# Design review: a minibinder for a bacterial zinc ribbon domain-containing protein

The target is a bacterial zinc ribbon domain-containing protein.

Target sequence: MEKDVVYYFKCETCHSEIYWSDIRPSVERAARVFKWVRAGCPNEDCTSHITLSDPLRVCSREEALAEYNEKKGKGREDVYWV

Starting binder sequence: SSPRTMTFELNIDDEPIVVRLPREAVRKAFESDSDEFLILLLREAGRRIESVENLESIIELLRDIARETDNPDVRRLAREAIREVRRRIRRLQ

Computed backbone of the complex, before any changes:
């Protein structure tokens, strides 16, 4: 099930952290037509892009939610869940 | 606070496209089905692509989604998107 896996990214420019539900099936389908697909960093002040096929980590949903909630609980504004 | 939209850069047969999607719509699609996200992306790309050949490729991908999915909501959404892209092709010809 795609919902059991979360991709983790970290923007190399602004250091924002991004948790993203498993996008592998979509990336594989998109590759049939697109040479590449990149997502803009969620930070509005950042112009960097994130390569969706290249996460730093692949996490369980439970691990990702625990990390995300802990960071948001500490007041982090540079952590995103997509 | 989170941005209202997310930007995506796409490249199809050397036609670069920039698409913006509402962040909440992206989040909701992934909470449901990742193919729903891809359909949202393809619909917006279809509104911006100017090459009829590339629009036909978008339709083929949407057909693949409709054929391969086991989710009736995704299948319905894919078929709706196909109709939208076909309408755009007709306007361009």
């Amino acid at each position: 099930m795609e919902k059991d896996v979360v991709y983790y990214f970290k923007c190399e420019t602004c250091h924002s952290e991004i948790y993203w539900s498993d996008i592998r099936p979509s990336v594989e389908r998109a590759a049939r037509v697109f040479k590449w697909v990149r997502a803009g960093c969620p930070n509005e002040d950042c112009t960097s892009h994130i390569t969706l096929s290249d996460p730093l980590r692949v996490c369980s949903r439970e691990e990702a939610l625990a990390e995300y909630n802990e960071k948001k609980g500490k007041g982090r504004e540079d952590v995103y869940w997509v | 606070s989170s941005p209202r939209t997310m930007t995506f850069e796409l490249n199809i047969d050397d036609e670069p496209i920039v698409v913006r999607l509402p962040r909440e719509a992206v989040r909701k699609a992934f909470e449901s089905d990742s193919d729903e996200f891809l359909i949202l992306l393809l619909r917006e790309a279809g509104r911006r692509i100017e090459s009829v050949e590339n629009l036909e490729s978008i339709i083929e991908l949407l057909r693949d989604i409709a054929r391969e999915t086991d989710n009736p909501d995704v299948r319905r959404l894919a078929r709706e998107a196909i109709r939208e892209v076909r309408r755009r092709i007709r306007r361009l010809q």

Every structure and binding outcome here comes from a prediction of the interface, not from a measurement.

## Helix 2 and the strand pairing

Step 1 makes S34E in binder helix 2, where S34 has a backbone hydrogen bond to target S26. The mutation leaves predicted binding about unchanged, so the starting design remains the parent sequence. E34 keeps the bond and rests on target P25, while binder R27 and D35 lose their packing on target V82 and R29. These changes may offset one another.

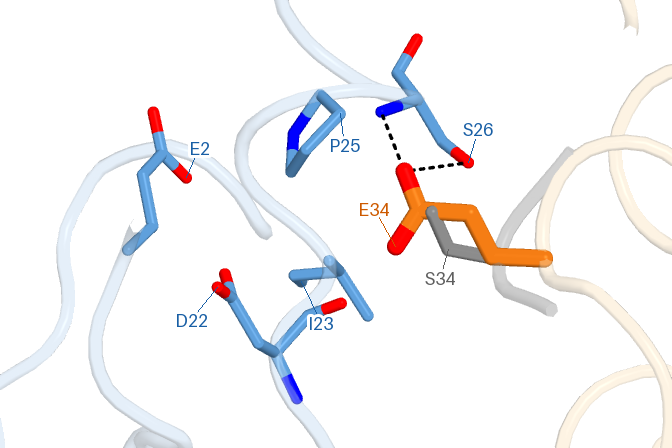
S34E, with the old side chain in gray, the new one in orange, and target residues including P25 and S26 in blue. The close-ups each come from a single predicted structure, whose polar contacts are dashed; only those that persist from model to model count as bonds in the text.

Step 2 makes E9L in strand 1. Binder E9 lies against target W36 and H49, hydrogen bonds to H49, and holds target R38 through backbone pairing and a salt bridge. The variant is predicted to bind more strongly than the parent sequence and replaces it. L9 retains the packing and backbone pairing without the polar side-chain bonds. Binder F30 also reaches target D22, and binder R27 leaves target V82. Covering the two rings with nonpolar carbon probably matters more than the salt bridge.

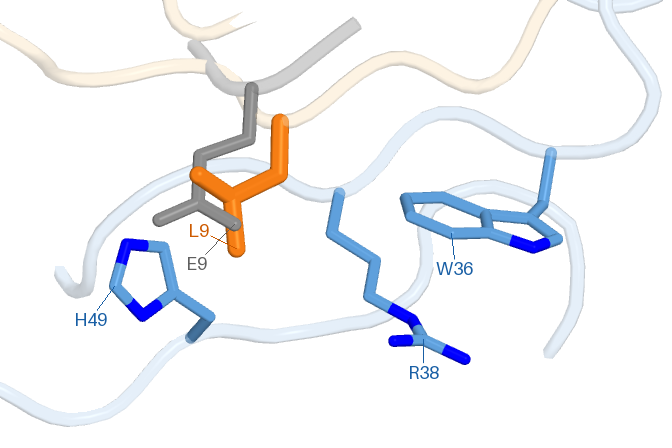
E9L beside target W36, R38 and H49.

Step 3 combines F8Y in strand 1 with S57N in helix 3. Binder F8 touches target W20 and A39, and binder S57 touches target V33. Introducing the pair sharply decreases predicted affinity, and neither is kept. N57 still meets V33, while Y8 keeps A39 but loses W20. The added hydroxyl may fit poorly in a nonpolar site, although the two effects cannot be separated.

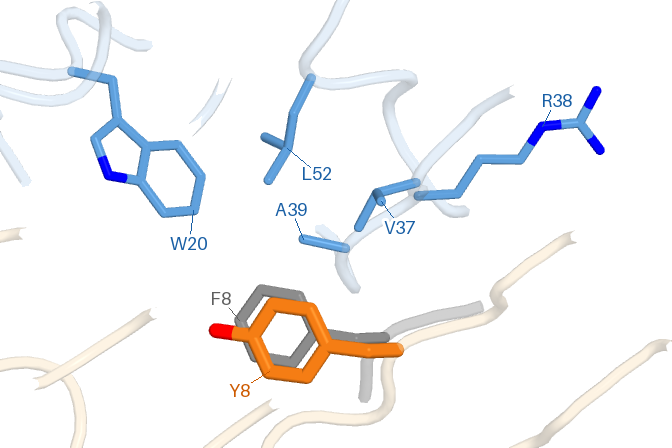
F8Y among target W20, A39 and L52.

## The helices facing target R29, R32 and V33

Step 4 pairs I58A and D64E in helix 3, where I58 contacts target F34 and D64 forms a salt bridge with target R32. Together they weaken predicted binding and are dropped. A58 has no stable target contact. E64 bridges to target R29 and R32, while binder E68 loses its bridge to R32. Lost hydrophobic packing, competition between the acids, or both could be responsible.

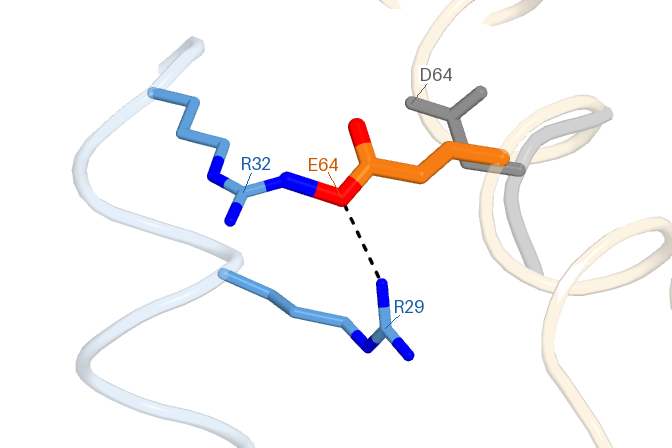
D64E with target R29 and R32.

Step 5 makes E68S in helix 3. Binder E68 lies along target R29 and forms salt bridges with it and with target R32. The variant is expected to bind less strongly than the parent sequence and is set aside. S68 only hydrogen bonds to R29. Binder S34 gains a bond to the backbone of target D22, and binder F37 comes off target S26. A short, neutral side chain probably complements the arginines less well.

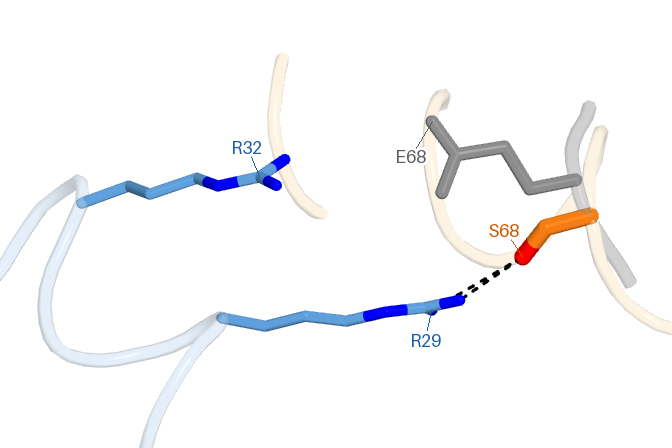
E68S facing target R29 and R32.

Step 6 makes L38K in helix 2, where L38 rests against target R29. Introducing it greatly decreases predicted affinity, so the parent sequence stands. The binder can no longer be placed reliably on the target, leaving no contacts to interpret. A positive charge next to an arginine, in place of a nonpolar packing residue, is a plausible cause.

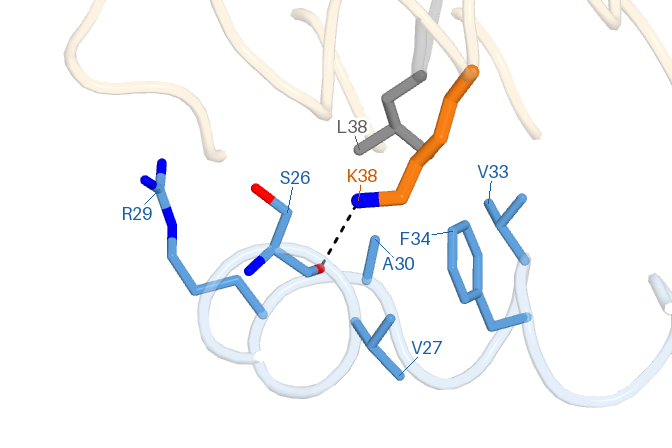
L38K near target S26, R29, A30 and V33.

Step 7 makes S57R in helix 3, where the serine touches target V33. The mutation leaves modelled binding essentially unchanged and is not adopted. R57 touches the same valine and finds no new partner, which suggests that its extra length extends into solvent.

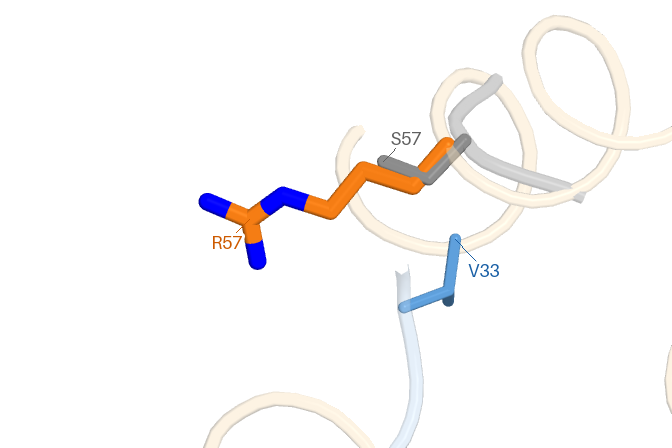
S57R next to target V33.

## Strand 1 with helices 1 and 2

Step 8 combines L9K in strand 1 with F30K in helix 1. Binder L9 covers target W36 and H49 and pairs with the backbone of target R38, while binder F30 sits on target W20, D22 and I23. The variant is predicted to bind more strongly and becomes the parent sequence. K9 keeps the leucine's contacts, presumably packing through its long carbon chain. K30 trades its packing for a hydrogen bond to the backbone of target S21, and binder F37 settles onto target I23. That rearrangement may explain the gain, but neither mutation is tested alone.

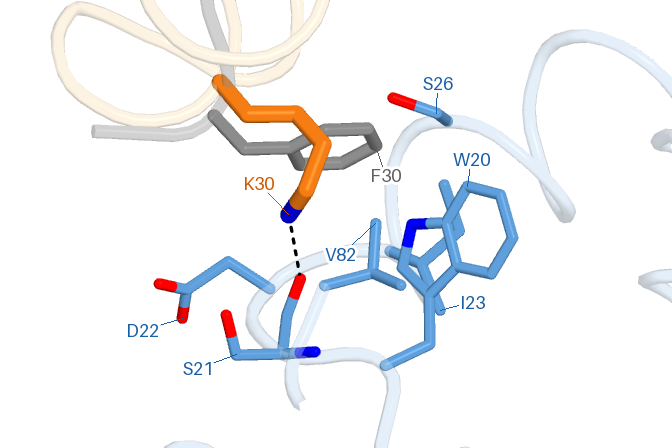
F30K with target W20, S21, D22 and I23.

Step 9 makes L10F in strand 1, where L10 fits against target F34 and V37. Introducing it decreases computed affinity, and leucine stays. F10 touches the same residues, so the contacts do not explain the loss. The ring may simply be too bulky for the space.

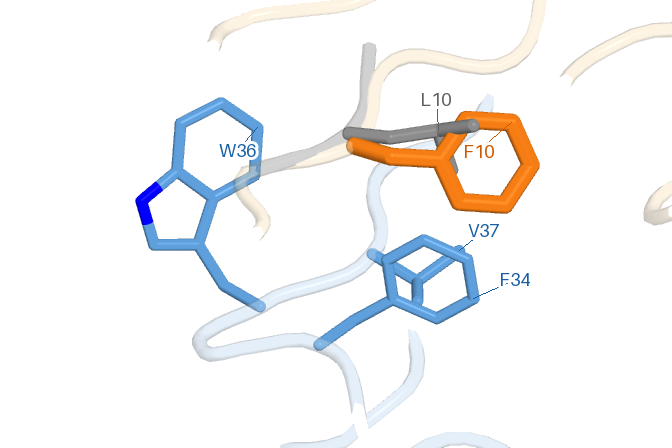
L10F beside target F34, W36 and V37.

Step 10 pairs L41E and L42F in helix 2. Binder L41 has no lasting contact with the target, whereas L42 meets target F34. The pair greatly weakens predicted binding and is discarded. No dependable bound arrangement emerges. The charge might disturb the binder's own packing, or the ring might crowd F34, but this step cannot distinguish the two.

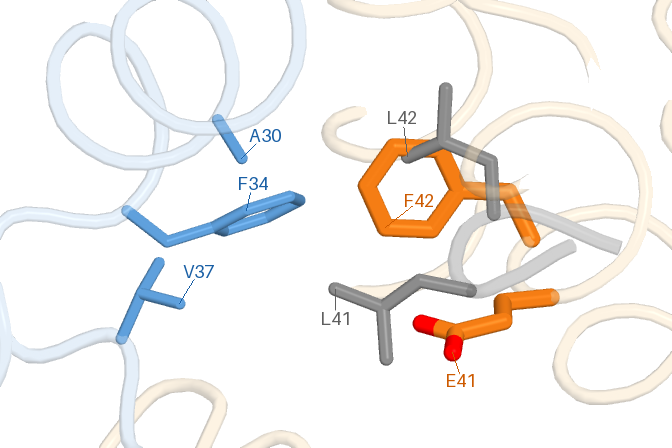
L41E and L42F with target A30, F34 and V37.

Step 11 makes R23W in helix 1, where R23 only grazes target P42 and E44. The variant is expected to bind about as strongly as the parent sequence, which is retained. W23 makes no persistent target contact, although binder R4 now bonds to the backbone of target P42 and leans on target E44. Position 23 seems too peripheral to benefit from a large ring.

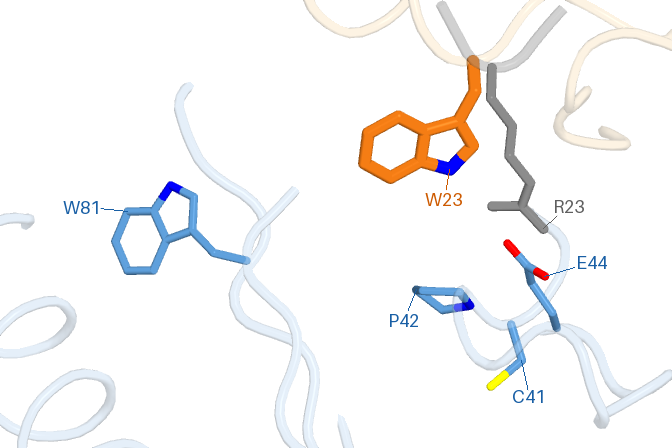
R23W near target C41, P42, E44 and W81.

Step 12 combines L10F with A45S in helix 2. Binder L10 contacts target F34 and V37, and A45 just brushes that same F34. Introducing both sharply lowers predicted affinity, and neither is carried forward. F10 keeps its partners, S45 has no steady one, and binder N11 loses its packing on target K35. The loss exceeds that of L10F alone, so serine appears to add a penalty in this background, perhaps by placing a hydroxyl beside a hydrophobic cluster.

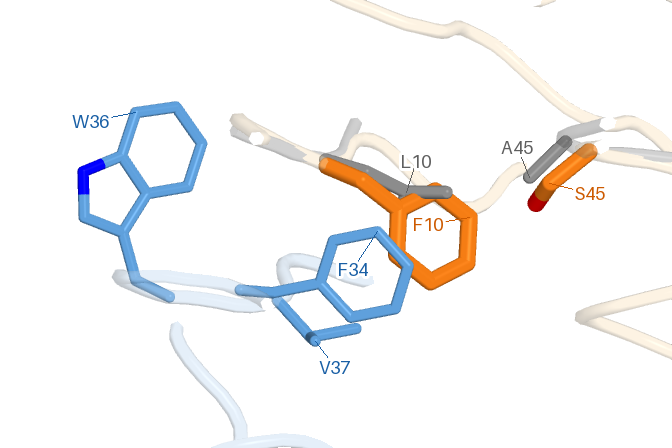
L10F and A45S with target F34, W36 and V37.

Step 13 pairs F8Y and N11I in strand 1. In this parent sequence F8 touches target A39 and L52, while N11 packs and pairs its backbone with target K35 and W36. The mutations greatly weaken predicted binding and are dropped. Y8 keeps its contacts, I11 retains only the backbone bonds, and binder K9 comes off target W36. Both variants containing F8Y fare badly, which casts suspicion on the hydroxyl, but the lost packing around W36 could also contribute.

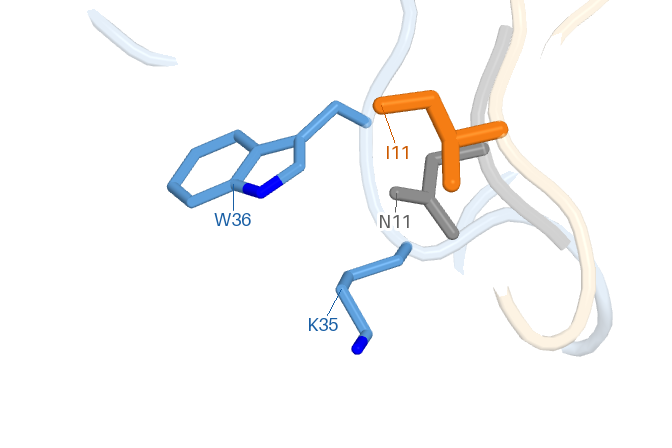
N11I alongside target K35 and W36.

## Helix 4, strand 2 and helix 2

Step 14 makes D73N in helix 4, where D73 has no regular contact with the target. The variant is modelled to bind about as strongly as the parent sequence and is not kept. N73 also finds no partner, so the charge is probably too remote to matter.

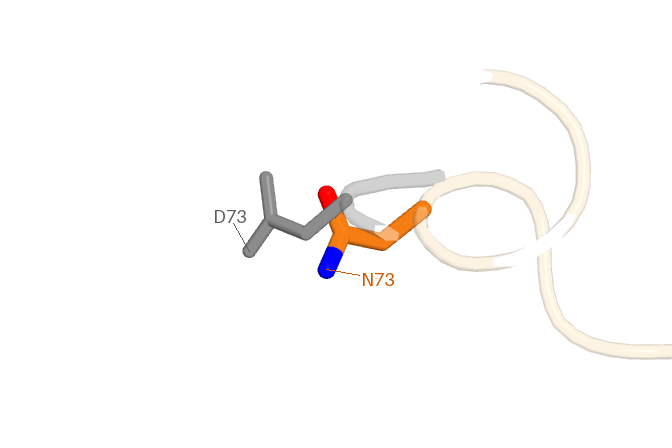
D73N, with no target residue close enough to be drawn.

Step 15 makes P16I in strand 2, where P16 has no regular contact with the target. Introducing it increases predicted affinity, and the variant becomes the parent sequence. I16 lies against target W36, and binder N11 gains a further hydrogen bond to that tryptophan. Isoleucine likely helps by covering more of the ring, and it also tends to suit a strand better than proline does.

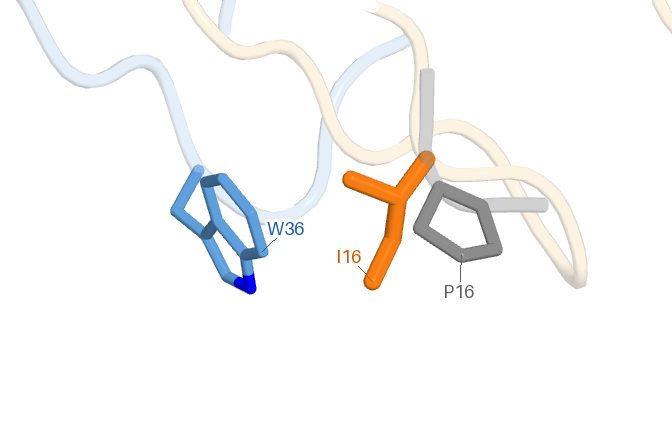
P16I beside target W36.

Step 16 combines S34Y and L42K in helix 2. Binder S34 touches target P25 and has a backbone hydrogen bond to target S26, while binder L42 rests on target F34. The pair greatly weakens predicted binding, and the parent sequence stands. The binder's placement is too uncertain to give contacts. Lysine may be costly against the nonpolar F34, and tyrosine may fit poorly where glutamate is tolerated, but neither is isolated.

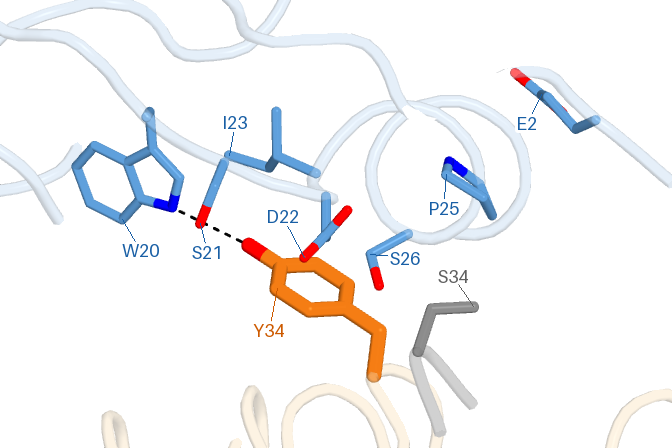
S34Y near target D22, I23, P25 and S26.

## The whole interface

The best design comes from step 15. It differs from the start by E9K (reached through E9L), P16I and F30K. It is predicted to bind far more strongly than the starting design, and its interface is modelled with confidence.

Final binder sequence: SSPRTMTFKLNIDDEIIVVRLPREAVRKAKESDSDEFLILLLREAGRRIESVENLESIIELLRDIARETDNPDVRRLAREAIREVRRRIRRLQ

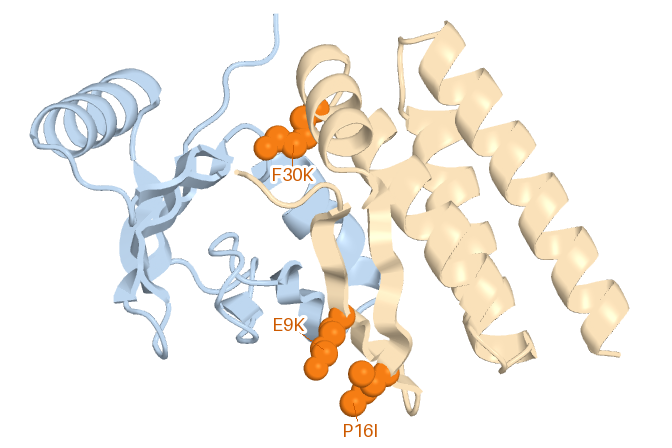
The final complex, with the target in pale blue, the binder in pale orange, and side chains that differ from the start as orange spheres.

The predictions favor a binder strand whose backbone pairs with target K35, W36, R38 and G40, here through T7, K9 and N11. They also favor covering target W36, using asparagine at binder position 11, isoleucine at 16, and leucine or lysine at 9. A salt bridge to target R38 appears dispensable.

Beside the strand, the predictions favor nonpolar side chains of the existing sizes: binder F8 against target W20, A39 and L52, and binder L10, I12, L42 and I58 around target F34. Target R29 and R32 are best matched by packing from binder L38, L61 and I65, together with the acids D35, D64 and E68. At binder position 30, a lysine bonding to the backbone of target S21 and V82 can replace an aromatic ring. Binder positions 23, 34, 57 and 73 each tolerate the single mutation tried, without gain.

The clearest things to avoid, by these predictions, are lysine at binder position 38, phenylalanine at 10, and trading the acid at 68 for serine. Evidence from paired mutations also argues, less directly, against tyrosine at 8 and against adding charge, hydroxyls or cavities around target F34.